The target was a winged helix-turn-helix domain-containing protein from Betaproteobacteria, and the binder was a helical miniprotein of 85 residues.

Target sequence, possibly one domain of the full protein: MDSPERNAGEIPTRKEAGQAKRPQAMSVDSWETLSKKVYWDRDVPLERWRERISTGHRSYLPAAVSTMTPTEFVRYYGLSKFKRDWPALRAKLSNKAVKYAPVFDLAWSQAVGGGWNLRPTEDFFSMPERRRNFLTQVARVPGMSIYEVAKSLGLQYRRAHDHATNLLRDGKIRAVETIERGHRKMKLFPTYAPQKVPLGGGTTSQVNSSRKVSPDLIVAA

Starting binder sequence: MSELVRNQANLLRKLLDKAVPGDEALKQKLAPRLFDIAYKIVKENDDEDGEDVSEETLKEKFKKNMEEVEDISPEEAAVLKALLR

Structure prediction before any mutation:
Amino acid sequence: MDSPERNAGEIPTRKEAGQAKRPQAMSVDSWETLSKKVYWDRDVPLERWRERISTGHRSYLPAAVSTMTPTEFVRYYGLSKFKRDWPALRAKLSNKAVKYAPVFDLAWSQAVGGGWNLRPTEDFFSMPERRRNFLTQVARVPGMSIYEVAKSLGLQYRRAHDHATNLLRDGKIRAVETIERGHRKMKLFPTYAPQKVPLGGGTTSQVNSSRKVSPDLIVAA
Amino acid sequence: MSELVRNQANLLRKLLDKAVPGDEALKQKLAPRLFDIAYKIVKENDDEDGEDVSEETLKEKFKKNMEEVEDISPEEAAVLKALLR
Repeated sequence: MDSPERNAGEIPTRKEAGQAKRPQAMSVDSWETLSKKVYWDRDVPLERWRERISTGHRSYLPAAVSTMTPTEFVRYYGLSKFKRDWPALRAKLSNKAVKYAPVFDLAWSQAVGGGWNLRPTEDFFSMPERRRNFLTQVARVPGMSIYEVAKSLGLQYRRAHDHATNLLRDGKIRAVETIERGHRKMKLFPTYAPQKVPLGGGTTSQVNSSRKVSPDLIVAA
Repeated sequence: MSELVRNQANLLRKLLDKAVPGDEALKQKLAPRLFDIAYKIVKENDDEDGEDVSEETLKEKFKKNMEEVEDISPEEAAVLKALLR
């Protein structure tokens, strides 16, 4: 309790043991906690659970689907196995569990399509590293011109223009033309950007935009 | 209940279609949260008869459950709220 308990400020290692830094993982309980919630009357080791699920076990599978979210299920079953197995597992669901199947079906379709990743889609990793960096920069700082992205990445403009052209053609980014000080300026955005923002910019909603109903949206600024 | 889940799938598909491959890291972080929220909404309605759930009502249910999700960053929440407007 003495010296090993307090080197506050310089010991990143001890914190990892106690308050585990969850790496980008969603809020998912430990297997011990989760399995007790799903299979309260027994001790189910993870590897045994995986085996039982993989065979479509008549009690383990429905209980899992009826009690675990898709994230919890995939976290412990394994994403590669989920992609491979879900159609067959889905066919074995009981009536009580089948009502959750469409949510898992959607998760599965996104997983096989690369949207639930795992790793970025093959398109992303198959492109040249510098093009990936260009795409990433546009996504992190939307609204830059090709020149501004090039400058931020240390790219020659011609090279940046080539990256932008390919990404626009492939639908990985989009461009919005604006006029600033009499000059046309092509601003780059990730394709996911919301539809038109009726607030602030929309004429009919300008009065409504004066309402502070959603201040959280602006607080990030 | 079956109609609720179908409407959720349609809404999620629209939201994920708006999510850009150009920011796959953000899409990868958000999609599982949307699946889990959809699952929770089905669980919440488990004891109710199949109620008429408009897209507007469904969006409100998503917004409410999203505020209860732990470990969602304010940035992630803002993006999801914008997509659900």

The site centered on the target's helical stretch from Lys99 to Gln110, together with the segment from Val65 to Thr71 and a loop bearing Trp116. The binder covered it mainly with helix 2, setting Phe35, Ala38 and Val42 against largely nonpolar surface while Asp36, Tyr39 and Lys43 made hydrogen bonds. All structures and binding outcomes described here came from prediction, and none from experiment.

## Step 1: Positions 24 and 36

Changing the binder's glutamate 24 to arginine and aspartate 36 to glutamate was disfavored by the calculation relative to the starting design. Both sat in helix 2. Glu24 had no lasting target contact, whereas Asp36 hydrogen-bonded to the target's Thr69 and Thr71, including the Thr71 backbone. The variant could not be placed reliably. Glutamate keeps the charge, but its extra methylene may have carried the carboxylate past those partners.

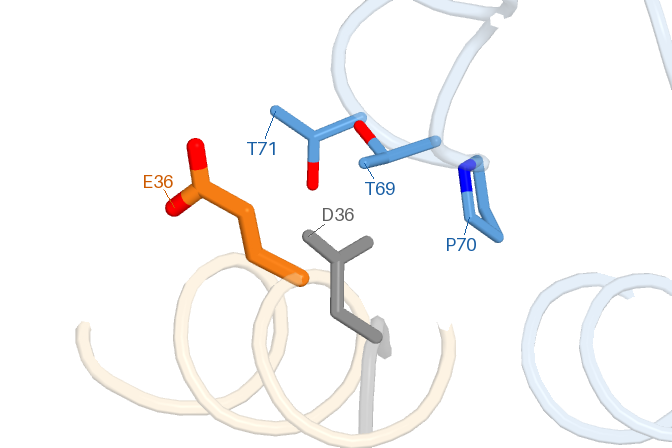
Aspartate 36 to glutamate, with the old side chain in gray, the new one in orange, and target residues Thr69, Pro70 and Thr71 in blue. Only one of the repeated predictions is pictured each time, with dashes for its possible hydrogen bonds; the description keeps to bonds found in a majority of the models.

## Step 2: Positions 12 and 28

Leucine 12 to aspartate, with glutamine 28 to arginine, was strongly disfavored. Leu12 in helix 1 had rested against the target's Leu106, and Gln28 in helix 2 had grazed its Gly114 and Gly115. No dependable complex emerged. A charge beside a nonpolar leucine, or a bulky arginine beside the loop, could have been responsible.

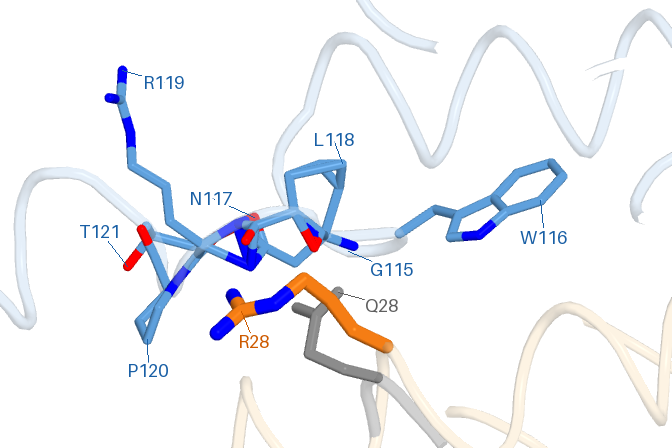
Glutamine 28 to arginine, overlaid on the earlier pose near target residues Gly115 to Thr121.

## Step 3: Positions 43 and 82

Lysine 43 to leucine and alanine 82 to valine gave a design that the calculation strongly disfavored. Ala82 in helix 4 had no regular partner on the target. Lys43 lay against the target's Tyr100 and donated a hydrogen bond to the backbone of Ser66. Leucine cannot make that bond, a plausible cost, although the variant's placement was too uncertain to inspect.

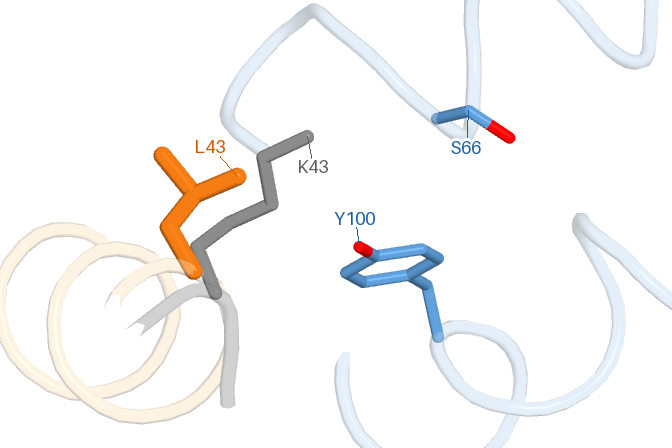
Lysine 43 to leucine, overlaid on the earlier pose beside target Ser66 and Tyr100.

## Step 4: Positions 9, 36 and 38

The combination of alanine 9 to asparagine, aspartate 36 to serine and alanine 38 to serine was disfavored. Ala9 in helix 1 had brushed the target's Leu106, and Ala38 had sat against its Val103. The new binding mode was unresolved. Both alanine substitutions brought polar groups toward nonpolar surface, and Ser36 was perhaps too short to replace aspartate at the target's threonines.

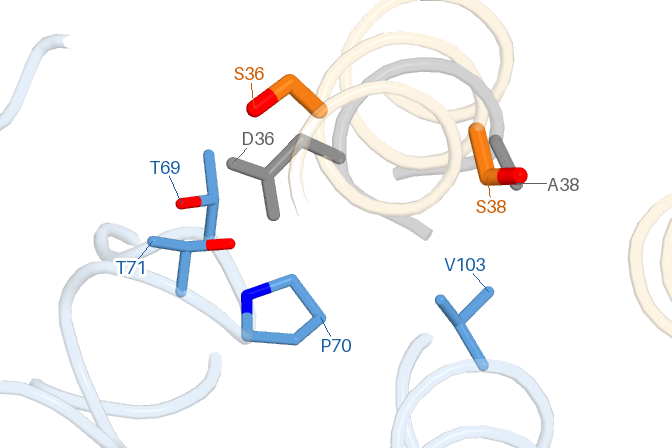
Aspartate 36 and alanine 38 each changed to serine, overlaid on the earlier pose with target Thr69, Pro70, Thr71 and Val103.

## Step 5: Positions 38 and 46

Alanine 38 to glycine was paired with aspartate 46 to glutamate, and the calculation strongly disfavored the result. It yielded no trustworthy arrangement. Glycine removed the methyl group that met the target's Val103, and it also tends to destabilize helices. Lengthening Asp46, a loop residue, may additionally have disturbed its salt bridge with the target's Lys99.

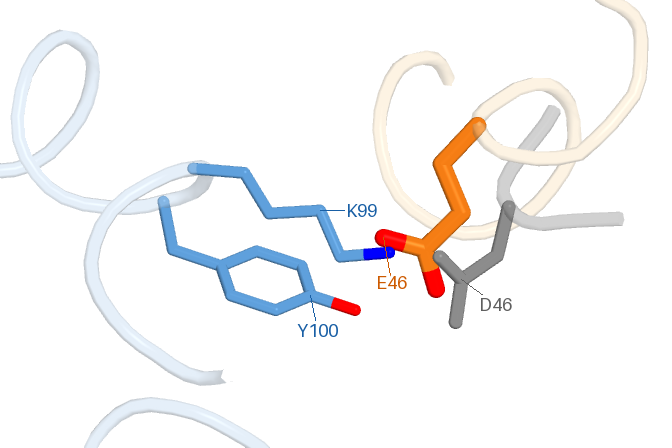
Aspartate 46 to glutamate, overlaid on the earlier pose beside target Lys99 and Tyr100.

## Step 6: Positions 20, 29 and 79

Valine 20 to proline, lysine 29 to arginine and valine 79 to alanine were together neither favored nor disfavored. These positions, in a loop, helix 2 and helix 4 respectively, made no persistent target contact before or after, which probably explained the tolerance. The binder shifted and its Met1 reached the target's Lys99, but the starting sequence remained the best design so far.

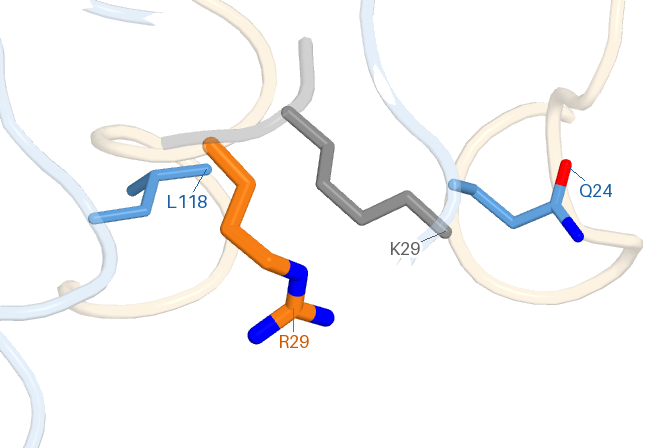
Lysine 29 to arginine, shown with target Gln24 and Leu118.

## Step 7: Positions 16 and 36

Changing leucine 16 to tyrosine and aspartate 36 to lysine was strongly disfavored by the calculation. Leu16 in helix 1 had only skimmed the target's Gln110. Lysine at 36 put a long, positive hydrogen-bond donor where a short acceptor had engaged the target's threonines. That mismatch seemed the likelier cause, but without a reliable model, crowding by tyrosine could not be excluded.

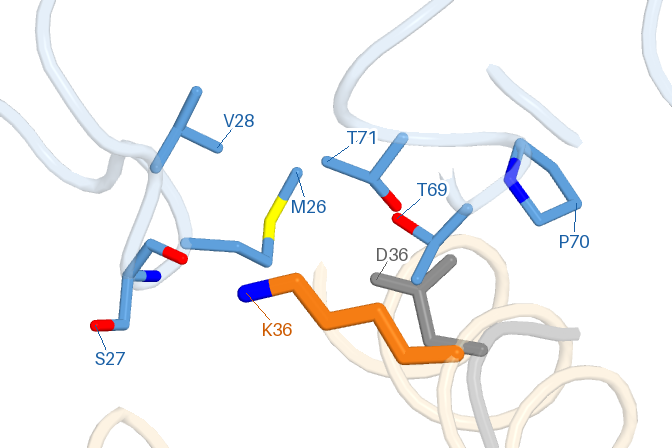
Aspartate 36 to lysine, overlaid on the earlier pose with target Met26 to Val28 and Thr69 to Thr71.

## Step 8: Positions 28 and 36

Glutamine 28 to alanine and aspartate 36 to alanine were strongly disfavored as a pair. The binder found no well-defined position. Gln28 had little contact to lose, whereas a methyl group at 36 could not hydrogen-bond to the target's Thr69 or Thr71. Suspicion again fell on the loss of Asp36, although it had never been replaced alone.

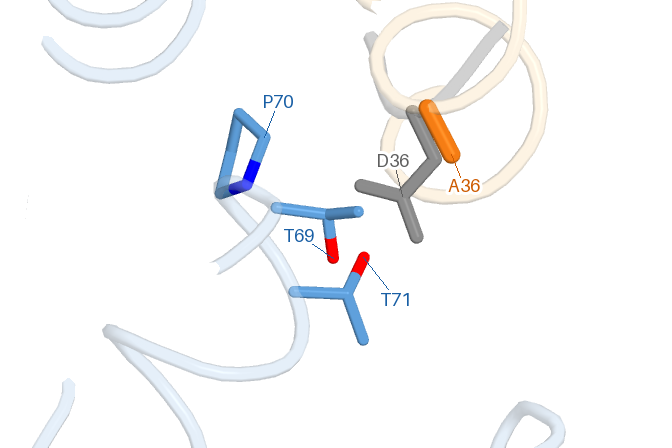
Aspartate 36 to alanine, overlaid on the earlier pose beside target Thr69, Pro70 and Thr71.

## Step 9: Positions 28 and 35

Glutamine 28 to serine, with phenylalanine 35 to leucine, was favored by the calculation, and both substitutions were carried forward. Leu35 kept the ring's target partners: Leu106, Ala107, Gln110 and Trp116. Ser28 lightly touched the target's Gln110 as well as Gly114 and Gly115. The binder shifted, bringing its Val42 against the target's Val103. Smaller side chains may have let helix 2 settle more comfortably, but their contributions could not be separated.

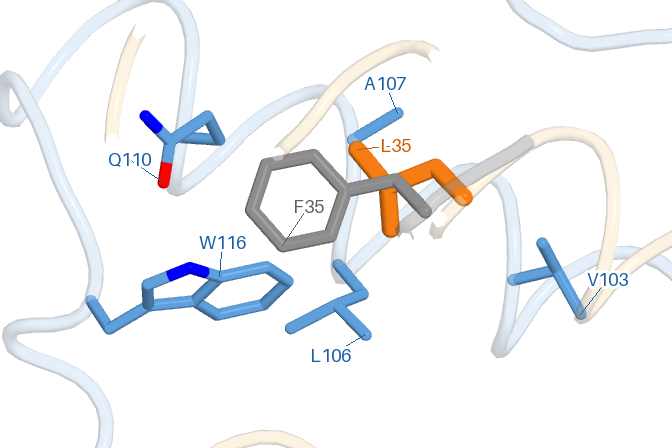
Phenylalanine 35 to leucine, with the old binder overlaid on the new pose among target Val103, Leu106, Ala107, Gln110 and Trp116.

## Step 10: Positions 35 and 67

Leucine 35 to lysine and glutamate 67 to arginine were strongly disfavored against the new best design so far. Glu67 in helix 3 had no stable target contact, while Leu35 occupied the patch around the target's Leu106, Ala107 and Trp116. The predicted complex was unreliable, probably because burying lysine there would strip water from a charged group.

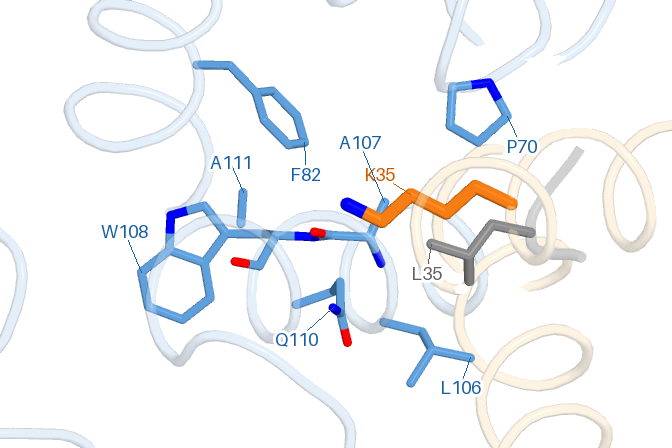
Leucine 35 to lysine, overlaid on the earlier pose among target residues including Pro70, Leu106, Ala107 and Gln110.

## Step 11: Positions 33, 39 and 70

This step combined arginine 33 to lysine, tyrosine 39 to valine and glutamate 70 to tyrosine, and the calculation strongly disfavored it. Arg33 in helix 2 had contacted the target's Met26 and hydrogen-bonded to its Ala25 backbone; the loop residue Glu70 had no consistent partner.

Tyr39 had hydrogen-bonded to the target backbone from Val65 to Met68, with its ring among Met68, Thr69, Pro70, Tyr100 and Phe104. Valine has neither that reach nor a hydroxyl, which may explain why no convincing complex was found.

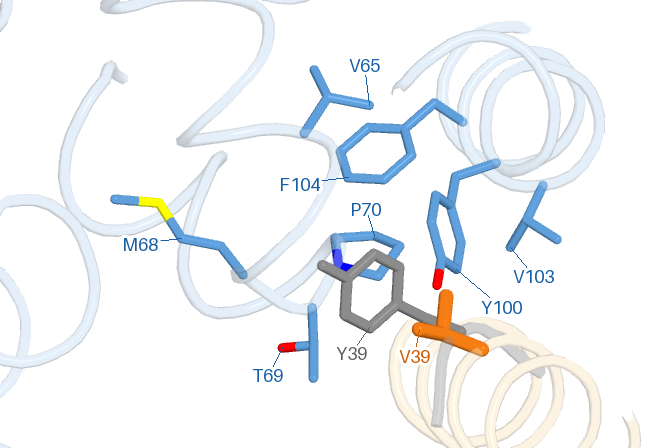
Tyrosine 39 to valine, among target residues including Val65, Met68, Pro70, Tyr100 and Phe104.

## Step 12: Positions 29, 32 and 68

Lysine 29 to arginine, proline 32 to serine and glutamate 68 to alanine were strongly favored, and all three were kept. Pro32 in helix 2 had by then only grazed the target's Thr71. Ser32 lay against the target's Met26 and hydrogen-bonded to Trp116. Arg29 brushed Met26, and position 68 in helix 3 stayed out of steady contact.

As the binder shifted, its Ser28 and Asp71 bonded to the backbones of target Asn117 and Ser27, respectively, and its Leu12 again met Leu106. Serine plausibly helped by adding a hydroxyl and relieving proline's constraint on the helix. Arg29 had belonged to a neutral combination in step 6, but no variant isolated Ser32.

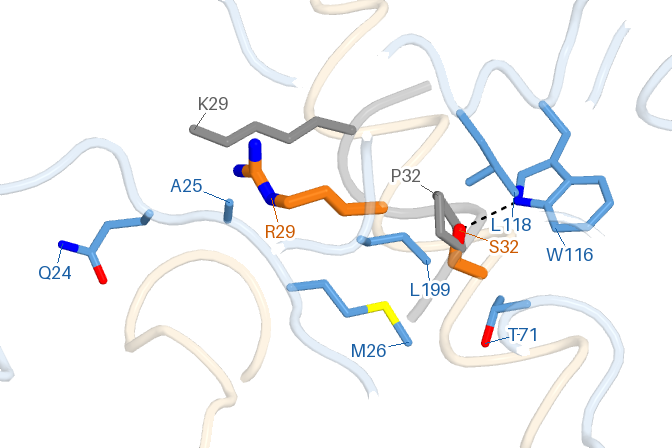
Proline 32 to serine and lysine 29 to arginine, with target residues including Met26, Thr71, Trp116 and Leu118.

## Step 13: Positions 31 and 71

Alanine 31 to isoleucine, together with aspartate 71 to glutamate, was favored by the calculation and became the best design so far. In helix 2, Ile31 retained alanine's contact with the target's Trp116 and also reached Gln110, suggesting fuller packing. The loop residue Glu71 still hydrogen-bonded to the target's Ser27, though no longer to its backbone.

Helix 1 changed its contacts too, which may have contributed. Its Ser2 and Glu3 met the target's Pro102, and Ser2 bonded to the Lys99 backbone. Meanwhile the binder's Val5 left Pro102 and Val103, and its Ala9 left Leu106.

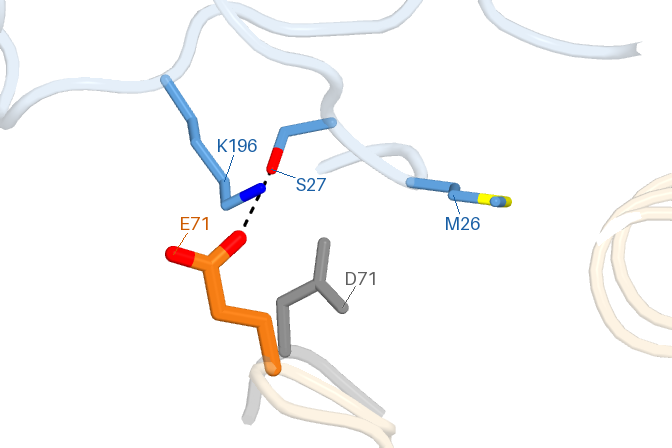
Aspartate 71 to glutamate, shown with target Met26, Ser27 and Lys196.

## Step 14: Positions 33, 43 and 70

Arginine 33 to histidine, lysine 43 to alanine and glutamate 70 to proline were disfavored as a set. Ala43 still touched the target's Tyr100 but lacked the bond to the Ser66 backbone, the same capacity that leucine lacked in step 3. His33 lost a faint contact with the target's Met26, and the binder's Pro70 gained none.

The binder's Ser2 and Glu3 disengaged, while its Val5 returned to target Pro102 and its Ala9 and Leu12 to Leu106. That packing apparently did not offset the losses.

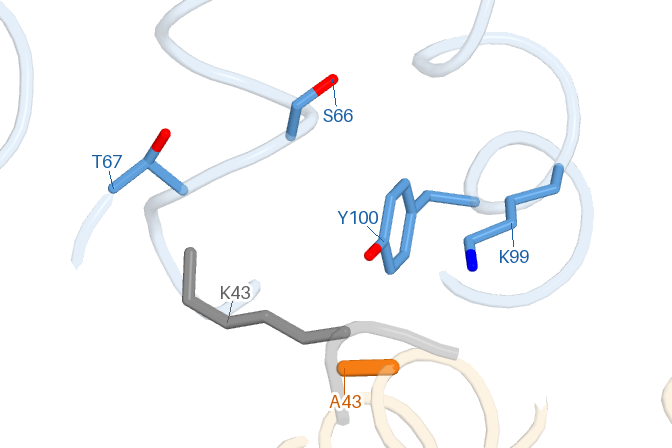
Lysine 43 to alanine, beside target Ser66, Thr67, Lys99 and Tyr100.

## Step 15: Positions 33, 36 and 40

With arginine 33 changed to lysine, aspartate 36 to serine and lysine 40 to arginine, all in helix 2, the design was strongly disfavored. Ser36 merely skimmed the target's Thr69 and Thr71, without aspartate's hydrogen bonds. Neither Lys33 nor Arg40 held a target contact, and the binder's Ser2 and Glu3 lost theirs as it shifted. The missing threonine bonds were a likely cause, although the milder result with Ser36 in step 4 suggested that the surrounding sequence mattered too.

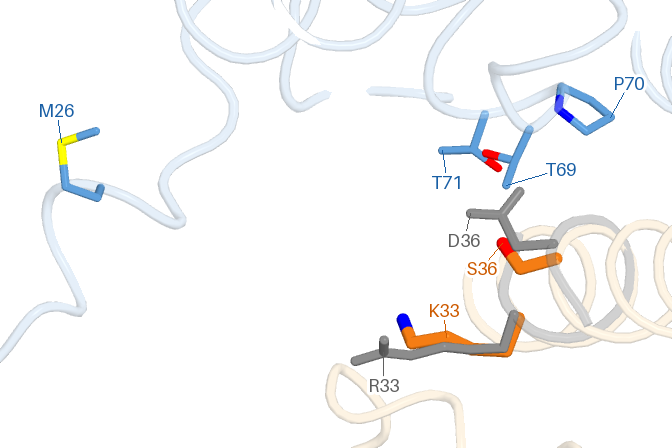
Aspartate 36 to serine and arginine 33 to lysine, with target Met26, Thr69, Pro70 and Thr71.

## Step 16: Positions 6 and 39

Arginine 6 to tryptophan and tyrosine 39 to isoleucine were strongly disfavored by the calculation. Arg6 in helix 1 had lain across the target's Pro102 and Leu106, where a rigid indole may have fitted poorly. Isoleucine, like valine earlier, could supply neither tyrosine's aromatic packing nor its hydrogen bonds. The binder's placement was uncertain, and either substitution could have contributed.

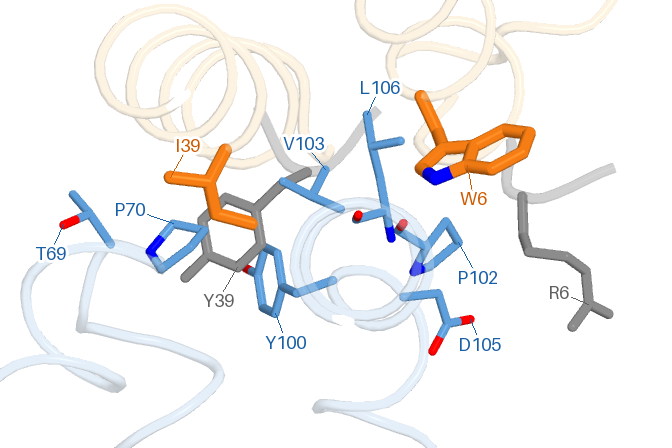
Tyrosine 39 to isoleucine and arginine 6 to tryptophan, with target residues including Pro70, Tyr100, Pro102 and Leu106.

## The resulting design

The best design overall came from step 13 and was strongly favored over the start. It carried the new residues Ser28, Arg29, Ile31, Ser32, Leu35, Ala68 and Glu71.

Final binder sequence: MSELVRNQANLLRKLLDKAVPGDEALKSRLISRLLDIAYKIVKENDDEDGEDVSEETLKEKFKKNMEAVEEISPEEAAVLKALLR

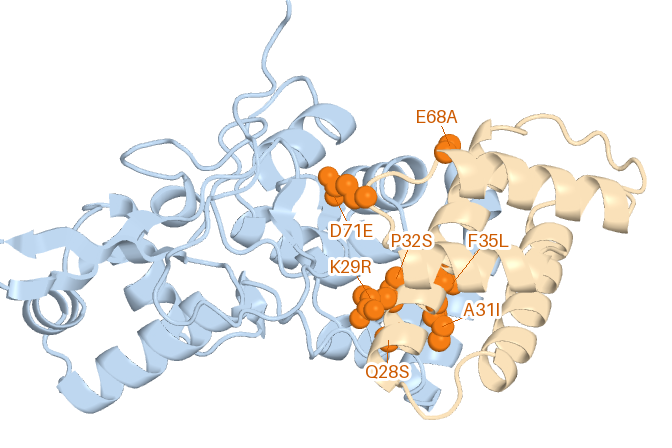
The final complex, with the target in pale blue, the binder in pale orange and side chains that differ from the start as orange spheres.

The predictions favored an interface carried by binder helix 2, with closely fitted polar groups: a short carboxylate at 36 for the target's Thr69 and Thr71, tyrosine at 39 for the pocket beside Val65 to Met68, and lysine at 43 for the Ser66 backbone. Every variant that replaced one of these was disfavored, although each also carried other substitutions.

Around them, the predictions favored aliphatic side chains at binder positions 31 and 35 against the target's Trp116 and its neighbors, with alanine retained at 38 against Val103 and valine at 42 against Tyr100. At the edges, the preferred design had small hydrogen-bonding serines at 28 and 32, and acidic residues at 46 and 71 for the target's Lys99 and Ser27. The changes to avoid, as far as these combined substitutions showed, were charges facing the nonpolar surface around the target's Leu106, glycine or serine at binder position 38, branched aliphatic residues at 39, loss of the amine at 43, and any of the tested changes in length or charge at 36.